Side-chain swaps in a minibinder against a metal-binding protein

The target is a metal-binding protein from Pseudomonadota, possibly a single domain of it.

Target sequence: MFMTALAAGILAGPAMAWSGQAPVRTRVFRAPDCGCCGAWVAHLQDHGFAVEVVTTDDMQGVKDRHAVPAPLRSCHTALIDGYVIEGHVPATDISALLAQRPPAAGLAVPGMPAGSPGMEVGGRRDPYDVILWTGSETRVFANHRG

Starting binder: KSFKELFLEAYKELSDKYSDEDFEEFEKMYKELLEKGFSDSEAFMFFSQISEDFKYFFKKNAR

Predicted structure:
Amino acid sequence: MFMTALAAGILAGPAMAWSGQAPVRTRVFRAPDCGCCGAWVAHLQDHGFAVEVVTTDDMQGVKDRHAVPAPLRSCHTALIDGYVIEGHVPATDISALLAQRPPAAGLAVPGMPAGSPGMEVGGRRDPYDVILWTGSETRVFANHRG
Amino acid sequence: KSFKELFLEAYKELSDKYSDEDFEEFEKMYKELLEKGFSDSEAFMFFSQISEDFKYFFKKNAR
């Protein structure tokens, strides 16, 4: 039986196939001078979100257009795969929302709680809720105790 | 007045309510806000949320 040996010449060029999911596309509306908005955007990017920033001097109009309830409002508003994300919502809660896809308008973190994503200042962590809303109805989606 | 100026005034006015260690932590927080590029209005809002004493002081002295 006659067999020809193959020349060994395997170069392990890793095809770094970052295969799998495309990044989650996110559009974030913010005022030009919002430092905490920028810190939240960095948080999303660190968690694999692809962020497009839209600066505007009419954030009131953005929130009105997307029907963000007044008690839930924060400094920035994001649109993520059919949901409205208001304020300093943790990326992990956004991912949970997208995995569950409940019938809702979106998630909100009212204000800018110390220790929420983008508000990590001095090691202070105040408790806050992530609120899921549909029209005028709300419920706690997640609780962050600090 | 800038946030820096009012913060230094608060240090003097609130010294009876807060320890030196508390003010060291407040100064650390303020420095971190500056490093993150926070505006004066963001710094006012942050300290007003963590302390009613700061909230009252800023409301009284922000003219």

Every structure here is computed, and each effect reflects a predicted interface score, not a measurement.

The first variant changes the binder by Lys1Arg/Gln49Thr. Neither old residue has contacts to describe, since the starting design cannot be placed reliably on the target. Predicted affinity rises sharply, and this becomes the current lead. Thr49, in helix 3, rests against the target's Gly111, Met112 and Pro113 and hydrogen-bonds to the Met112 backbone, while Arg1 makes no lasting contact. Threonine is the likelier contributor, offering both a hydroxyl and a methyl close to a loop, though the swaps are not tested separately.

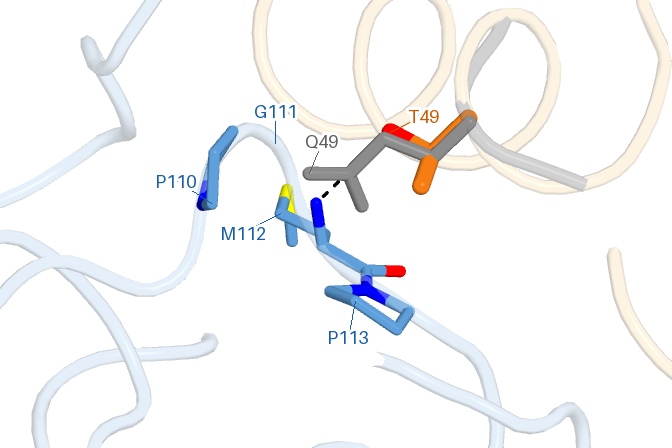
Gln49Thr beside target residues Pro110 to Pro113, with the old side chain gray, the new one orange and the target's residues blue. The close-ups each come from a single predicted structure, whose polar contacts are dashed; a bond that most other predictions lack is treated as absent in the text.

Glu25Arg/Met29Ile alters helix 2, where Glu25 grazes the target's Arg124 and Met29 lies against Val121 and Arg124. The variant scores far below the current lead and has no dependable pose. Arg25 may repel Arg124, or isoleucine's branch near the backbone may fit poorly.

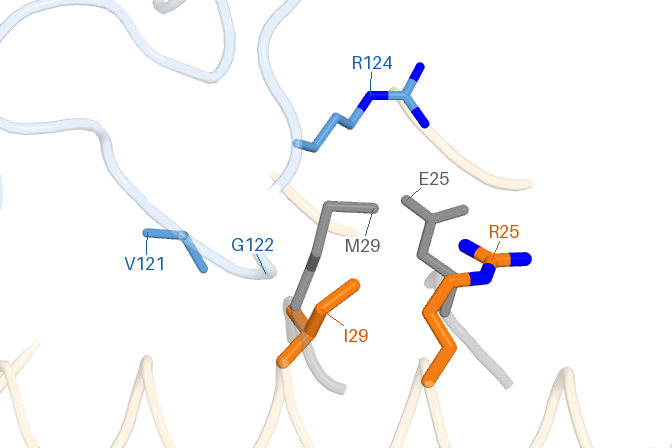
Met29Ile and Glu25Arg with the target's Val121, Gly122 and Arg124.

Next comes Leu33Met/Phe38Tyr/Thr49Val. Leu33 touches the target's Val121, the loop residue Phe38 covers Gly35, Cys36, Met112 and Met119, and Thr49 holds the Met112 backbone. Predicted affinity falls steeply, leaving the binder's position uncertain. Valine has threonine's shape without its hydroxyl, so a lost hydrogen bond is plausible, but either other swap could also be responsible.

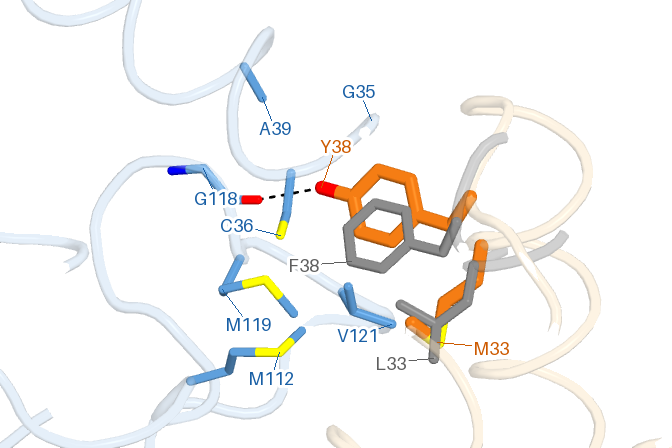
Phe38Tyr and Leu33Met near the target's Gly35, Cys36, Met112, Met119 and Val121.

Glu32Trp/Glu42Tyr replaces two acidic residues. Glu32 leans on the target's Val121 and hydrogen-bonds to the Gly122 backbone; Glu42 contacts Cys34, Cys36 and Met112 and hydrogen-bonds to the backbone of Gly35 and Cys36. This scores far below the current lead, with no clear placement. Carboxylates are good partners for backbone NH groups, and bulky rings probably cannot stand in at both sites.

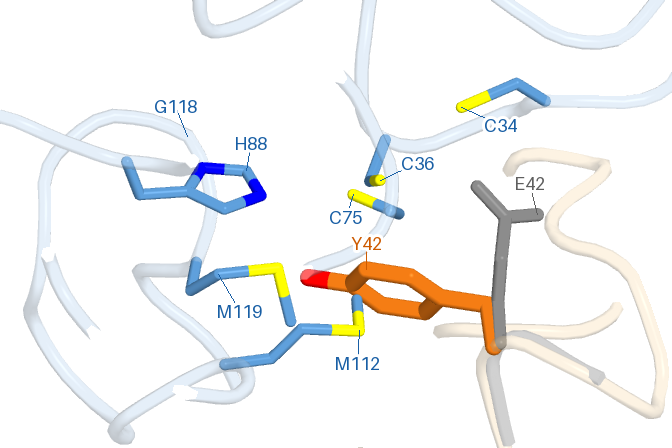
Glu42Tyr among the target's Cys34, Cys36, Cys75, His88 and Met112.

Thr49Ser removes one methyl from the residue lying along the target's Gly111 to Pro113. Predicted affinity falls. Ser49 keeps the hydrogen bond and contact with Met112 but no longer reaches Gly111 or Pro113, and the binder's Phe46 loses Met112. The methyl seems to supply packing that a hydroxyl alone cannot.

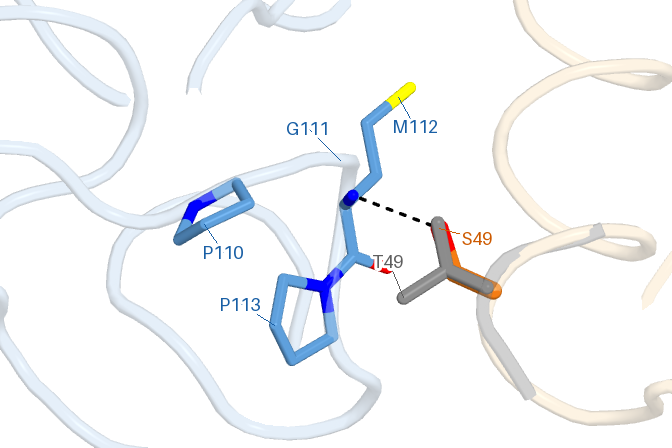
Thr49Ser next to the target's Gly111, Met112 and Pro113.

In Glu32Lys/Leu33His/Ser39Ala, the first two old residues flank the target's Val121, with Glu32 also bonded to Gly122, and Ser39 touches Asp33. The result scores far below the current lead, and no trustworthy pose emerges. Reversing the charge at 32 and making 33 more polar could each disturb the grip around Val121; the part played by Ala39 is unknown.

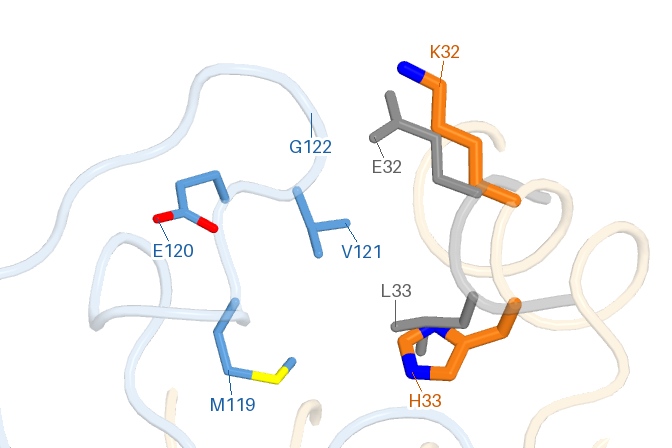
Glu32Lys and Leu33His beside target residues Met119 to Gly122.

Met29Leu changes only the side chain resting on the target's Val121 and Arg124. It scores above the current lead and takes its place. Leu29 keeps both contacts, and the binder's Glu25 now forms a salt bridge with Arg124, although Ile50 loses a backbone hydrogen bond to that arginine. Leucine, less flexible than methionine, may steady Arg124 where Glu25 can reach it.

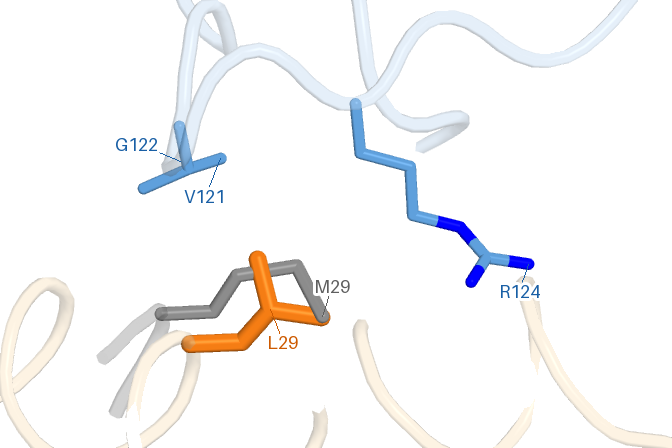
Met29Leu with the target's Val121, Gly122 and Arg124.

Phe38Tyr/Thr49Gln/Ile50Leu alters the ring over the target's Gly35 and Cys36, the threonine at Met112, and an isoleucine touching Arg124. A large fall in predicted affinity follows, and the pose becomes unreliable. Gln49 restores the residue of the poorly placed starting design, making it a suspect, but Tyr38 has now appeared in two steep declines as well.

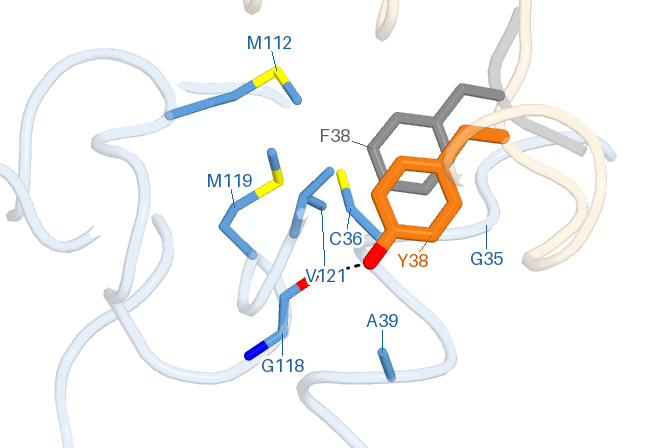
Phe38Tyr near the target's Gly35, Cys36, Met112 and Met119.

With Glu32Arg/Ile50Tyr, the old contacts are the target's Val121 and Gly122 for Glu32 and Arg124 for Ile50. The pair scores far below the current lead and yields no convincing complex. Arginine cannot accept a hydrogen bond as glutamate does, and tyrosine may crowd Arg124; either could explain the drop.

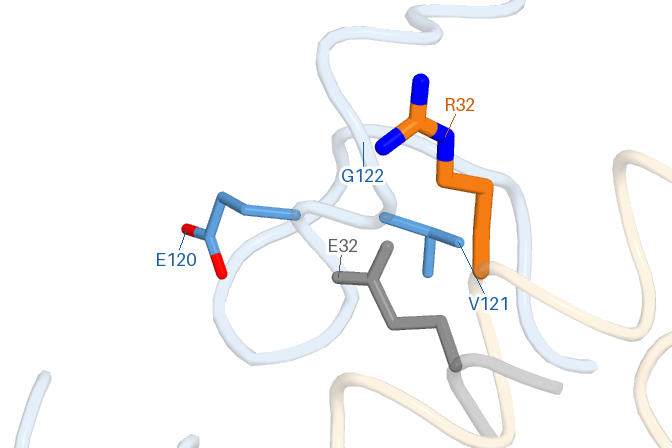
Glu32Arg facing the target's Glu120, Val121 and Gly122.

Leu8Glu falls in helix 1, at a position with no regular target contact. Predicted affinity is essentially unchanged, and the lead keeps Leu8. Glu8 also stays clear of the target, which presumably explains why so different a side chain matters so little.

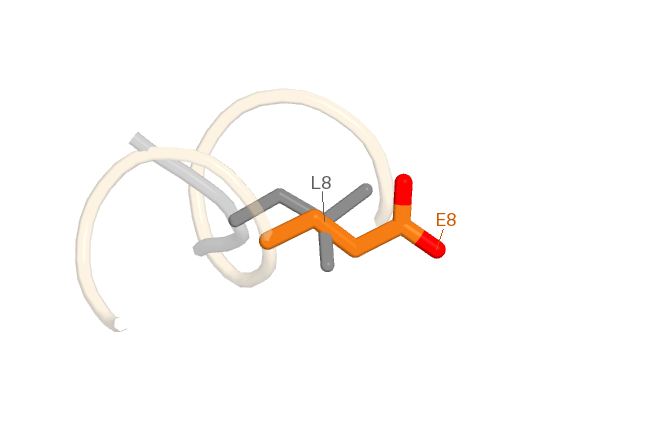
Leu8Glu, with no target residue near enough to draw.

Leu29Gln puts a polar amide where leucine meets the target's Val121 and Arg124. This variant scores below the current lead. Gln29 still touches both, but the salt bridge from the binder's Glu25 disappears. Glutamine is probably a poorer partner for valine and for the hydrocarbon stem of arginine.

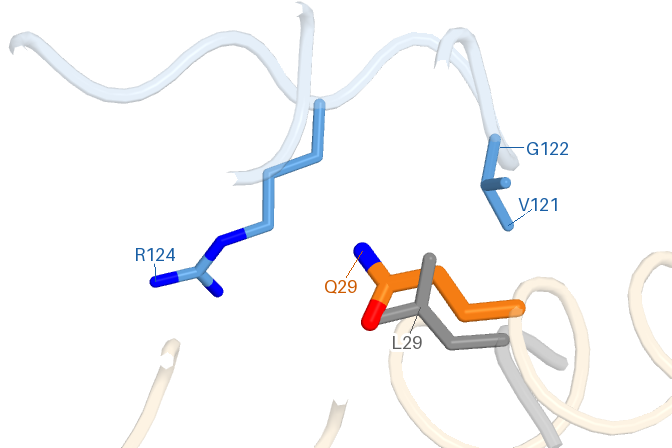
Leu29Gln against the target's Val121, Gly122 and Arg124.

Glu32Ile/Phe38His replaces the hydrogen-bond partner of the target's Gly122 and the ring on Gly35, Cys36, Met112 and Met119. Predicted affinity drops a long way, and the binder finds no settled position. Isoleucine's side chain cannot hydrogen-bond, and the smaller, more polar histidine may cover this sulfur-rich patch less well.

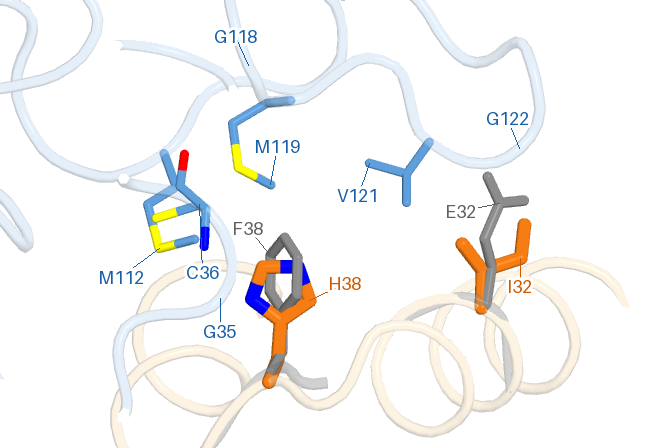
Phe38His and Glu32Ile with the target's Gly35, Cys36, Met112, Met119, Val121 and Gly122.

Tyr11Lys/Glu42Asp/Ala43Leu includes just one residue in steady contact, Glu42, which in the current lead touches the target's Cys34, Gly35 and Met112 and bonds to the backbone of Gly35 and Cys36. Predicted affinity rises, and all three swaps enter the lead. Asp42 keeps Cys34, Met112 and the Gly35 hydrogen bond but loses the bond to Cys36, and the binder's Phe38 loses Met112. Lys11 and Leu43 stay off the target. The contacts do not explain the gain, which might come from the shorter acid or from changes within the binder's fold.

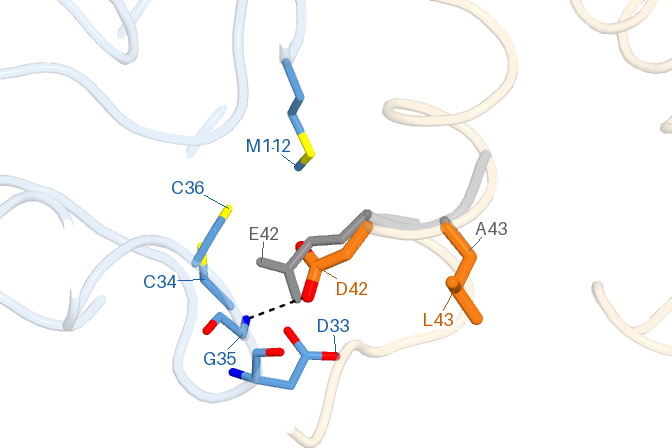
Glu42Asp and Ala43Leu near target residues Asp33 to Cys36 and Met112.

Leu29Gln/Asp42Met/Phe46Tyr involves the leucine on the target's Val121 and Arg124, the aspartate bonded to Gly35, and a ring spanning Met112, Ala114, Met119 and Val121. It scores below the current lead. Tyr46 keeps the same partners, Met42 gains Cys75 but gives up the hydrogen bond, and Gln29 retains only Val121. The binder's Glu25 loses its salt bridge, and Phe38 loses Gly35. Since Gln29 is unfavorable alone, the other two swaps need not be harmful.

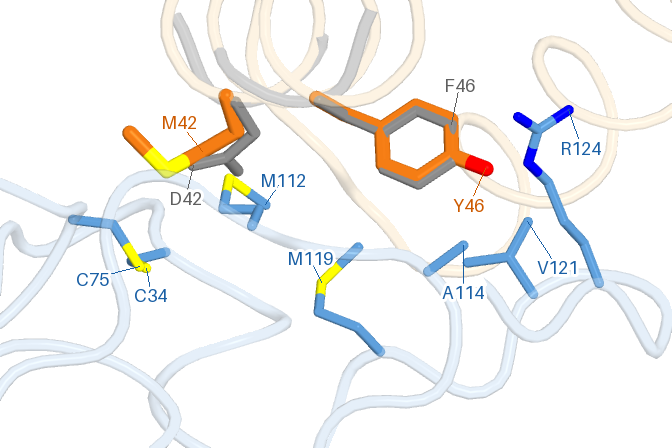
Phe46Tyr and Asp42Met among the target's Cys34, Cys75, Met112, Ala114, Met119 and Val121.

Ile50Val shortens the side chain lying on the target's Arg124. It scores about level with the current lead, which retains Ile50. Val50 only brushes Ala114, Arg124 and Asp126, suggesting that close packing here contributes little.

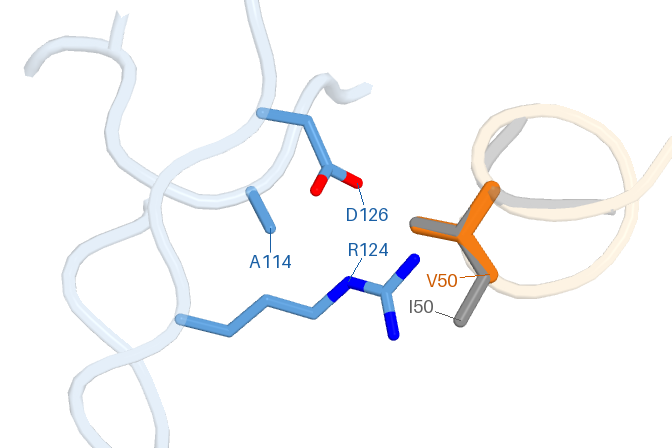
Ile50Val near the target's Ala114, Arg124 and Asp126.

Glu25Gln/Glu32Phe removes the charge paired with the target's Arg124 and the carboxylate near Gly122. Predicted affinity falls heavily, and the model cannot place the binder with confidence. Helix 2 probably loses two polar anchors at once, though their shares cannot be separated.

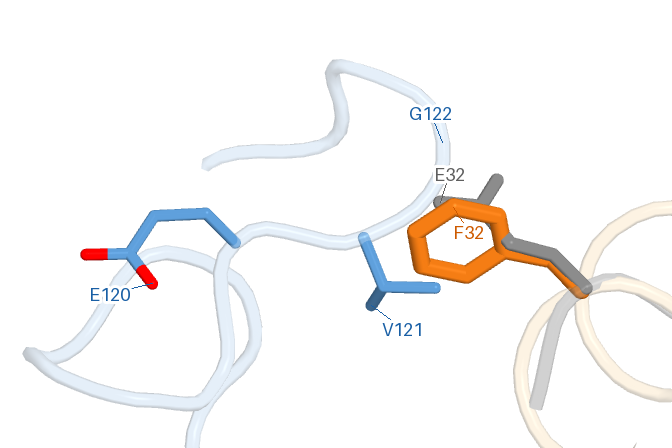
Glu32Phe beside the target's Glu120, Val121 and Gly122.

Glu32His changes only the glutamate that touches the target's Val121 and bonds to Gly122. The variant scores below the current lead. His32 stays on Val121 but lacks the hydrogen bond. This single swap suggests that the bond matters, consistent with the declines in every combination that replaces Glu32.

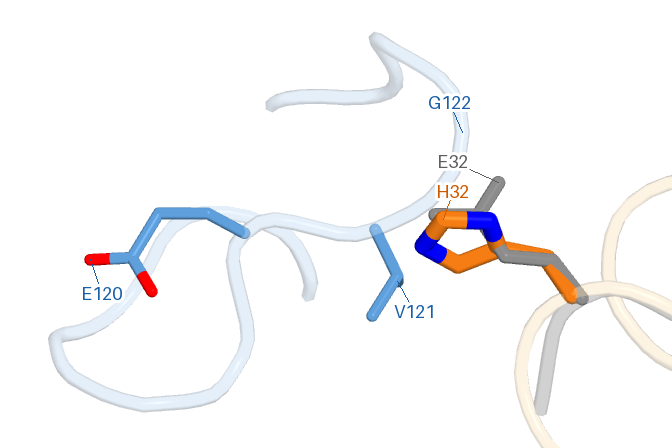
Glu32His beside the target's Glu120, Val121 and Gly122.

The best design overall carries Lys1Arg/Tyr11Lys/Met29Leu/Glu42Asp/Ala43Leu/Gln49Thr. It scores far above the start and has a confidently predicted interface.

Final binder: RSFKELFLEAKKELSDKYSDEDFEEFEKLYKELLEKGFSDSDLFMFFSTISEDFKYFFKKNAR

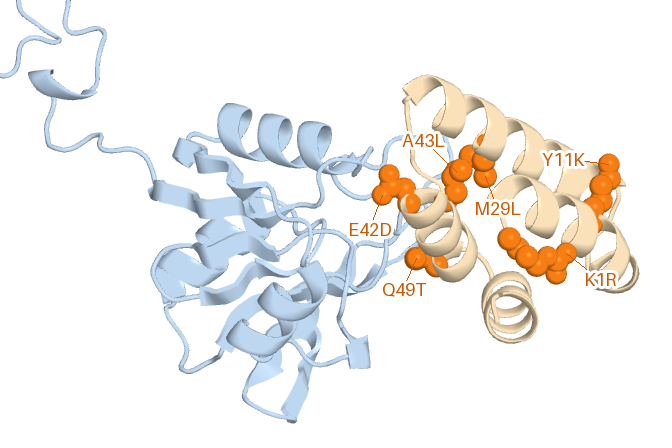
The final complex, with the target pale blue, the binder pale orange and side chains that differ from the start as orange spheres.

The predictions favor a binder that covers the target's mostly loop-built surface with nonpolar side chains and pins its backbone with hydrogen bonds. Single swaps give the firmest support for threonine at binder position 49, bonding to and packing on the Met112 loop; leucine at 29, against Val121 and Arg124; and glutamate at 32, reaching the Gly122 backbone. Serine, glutamine and histidine, respectively, lower predicted affinity there.

With less direct evidence, the predictions also favor Glu25 opposite the target's Arg124, a short acid at 42 by Gly35, and nonpolar Leu33, Phe38 and Phe46 over the patch formed by Cys36, Met112, Met119 and Val121. The binder's Met45, never varied, adds contact with Ser74, Cys75, Gly111 and Met112, and Ser39 touches Asp33. Position 50 tolerates valine, and position 8 glutamate. Positive charge at 25 or 32, large rings at 32 or 42, and tyrosine or histidine at 38 are best avoided, with the caution that each is tested only alongside other swaps.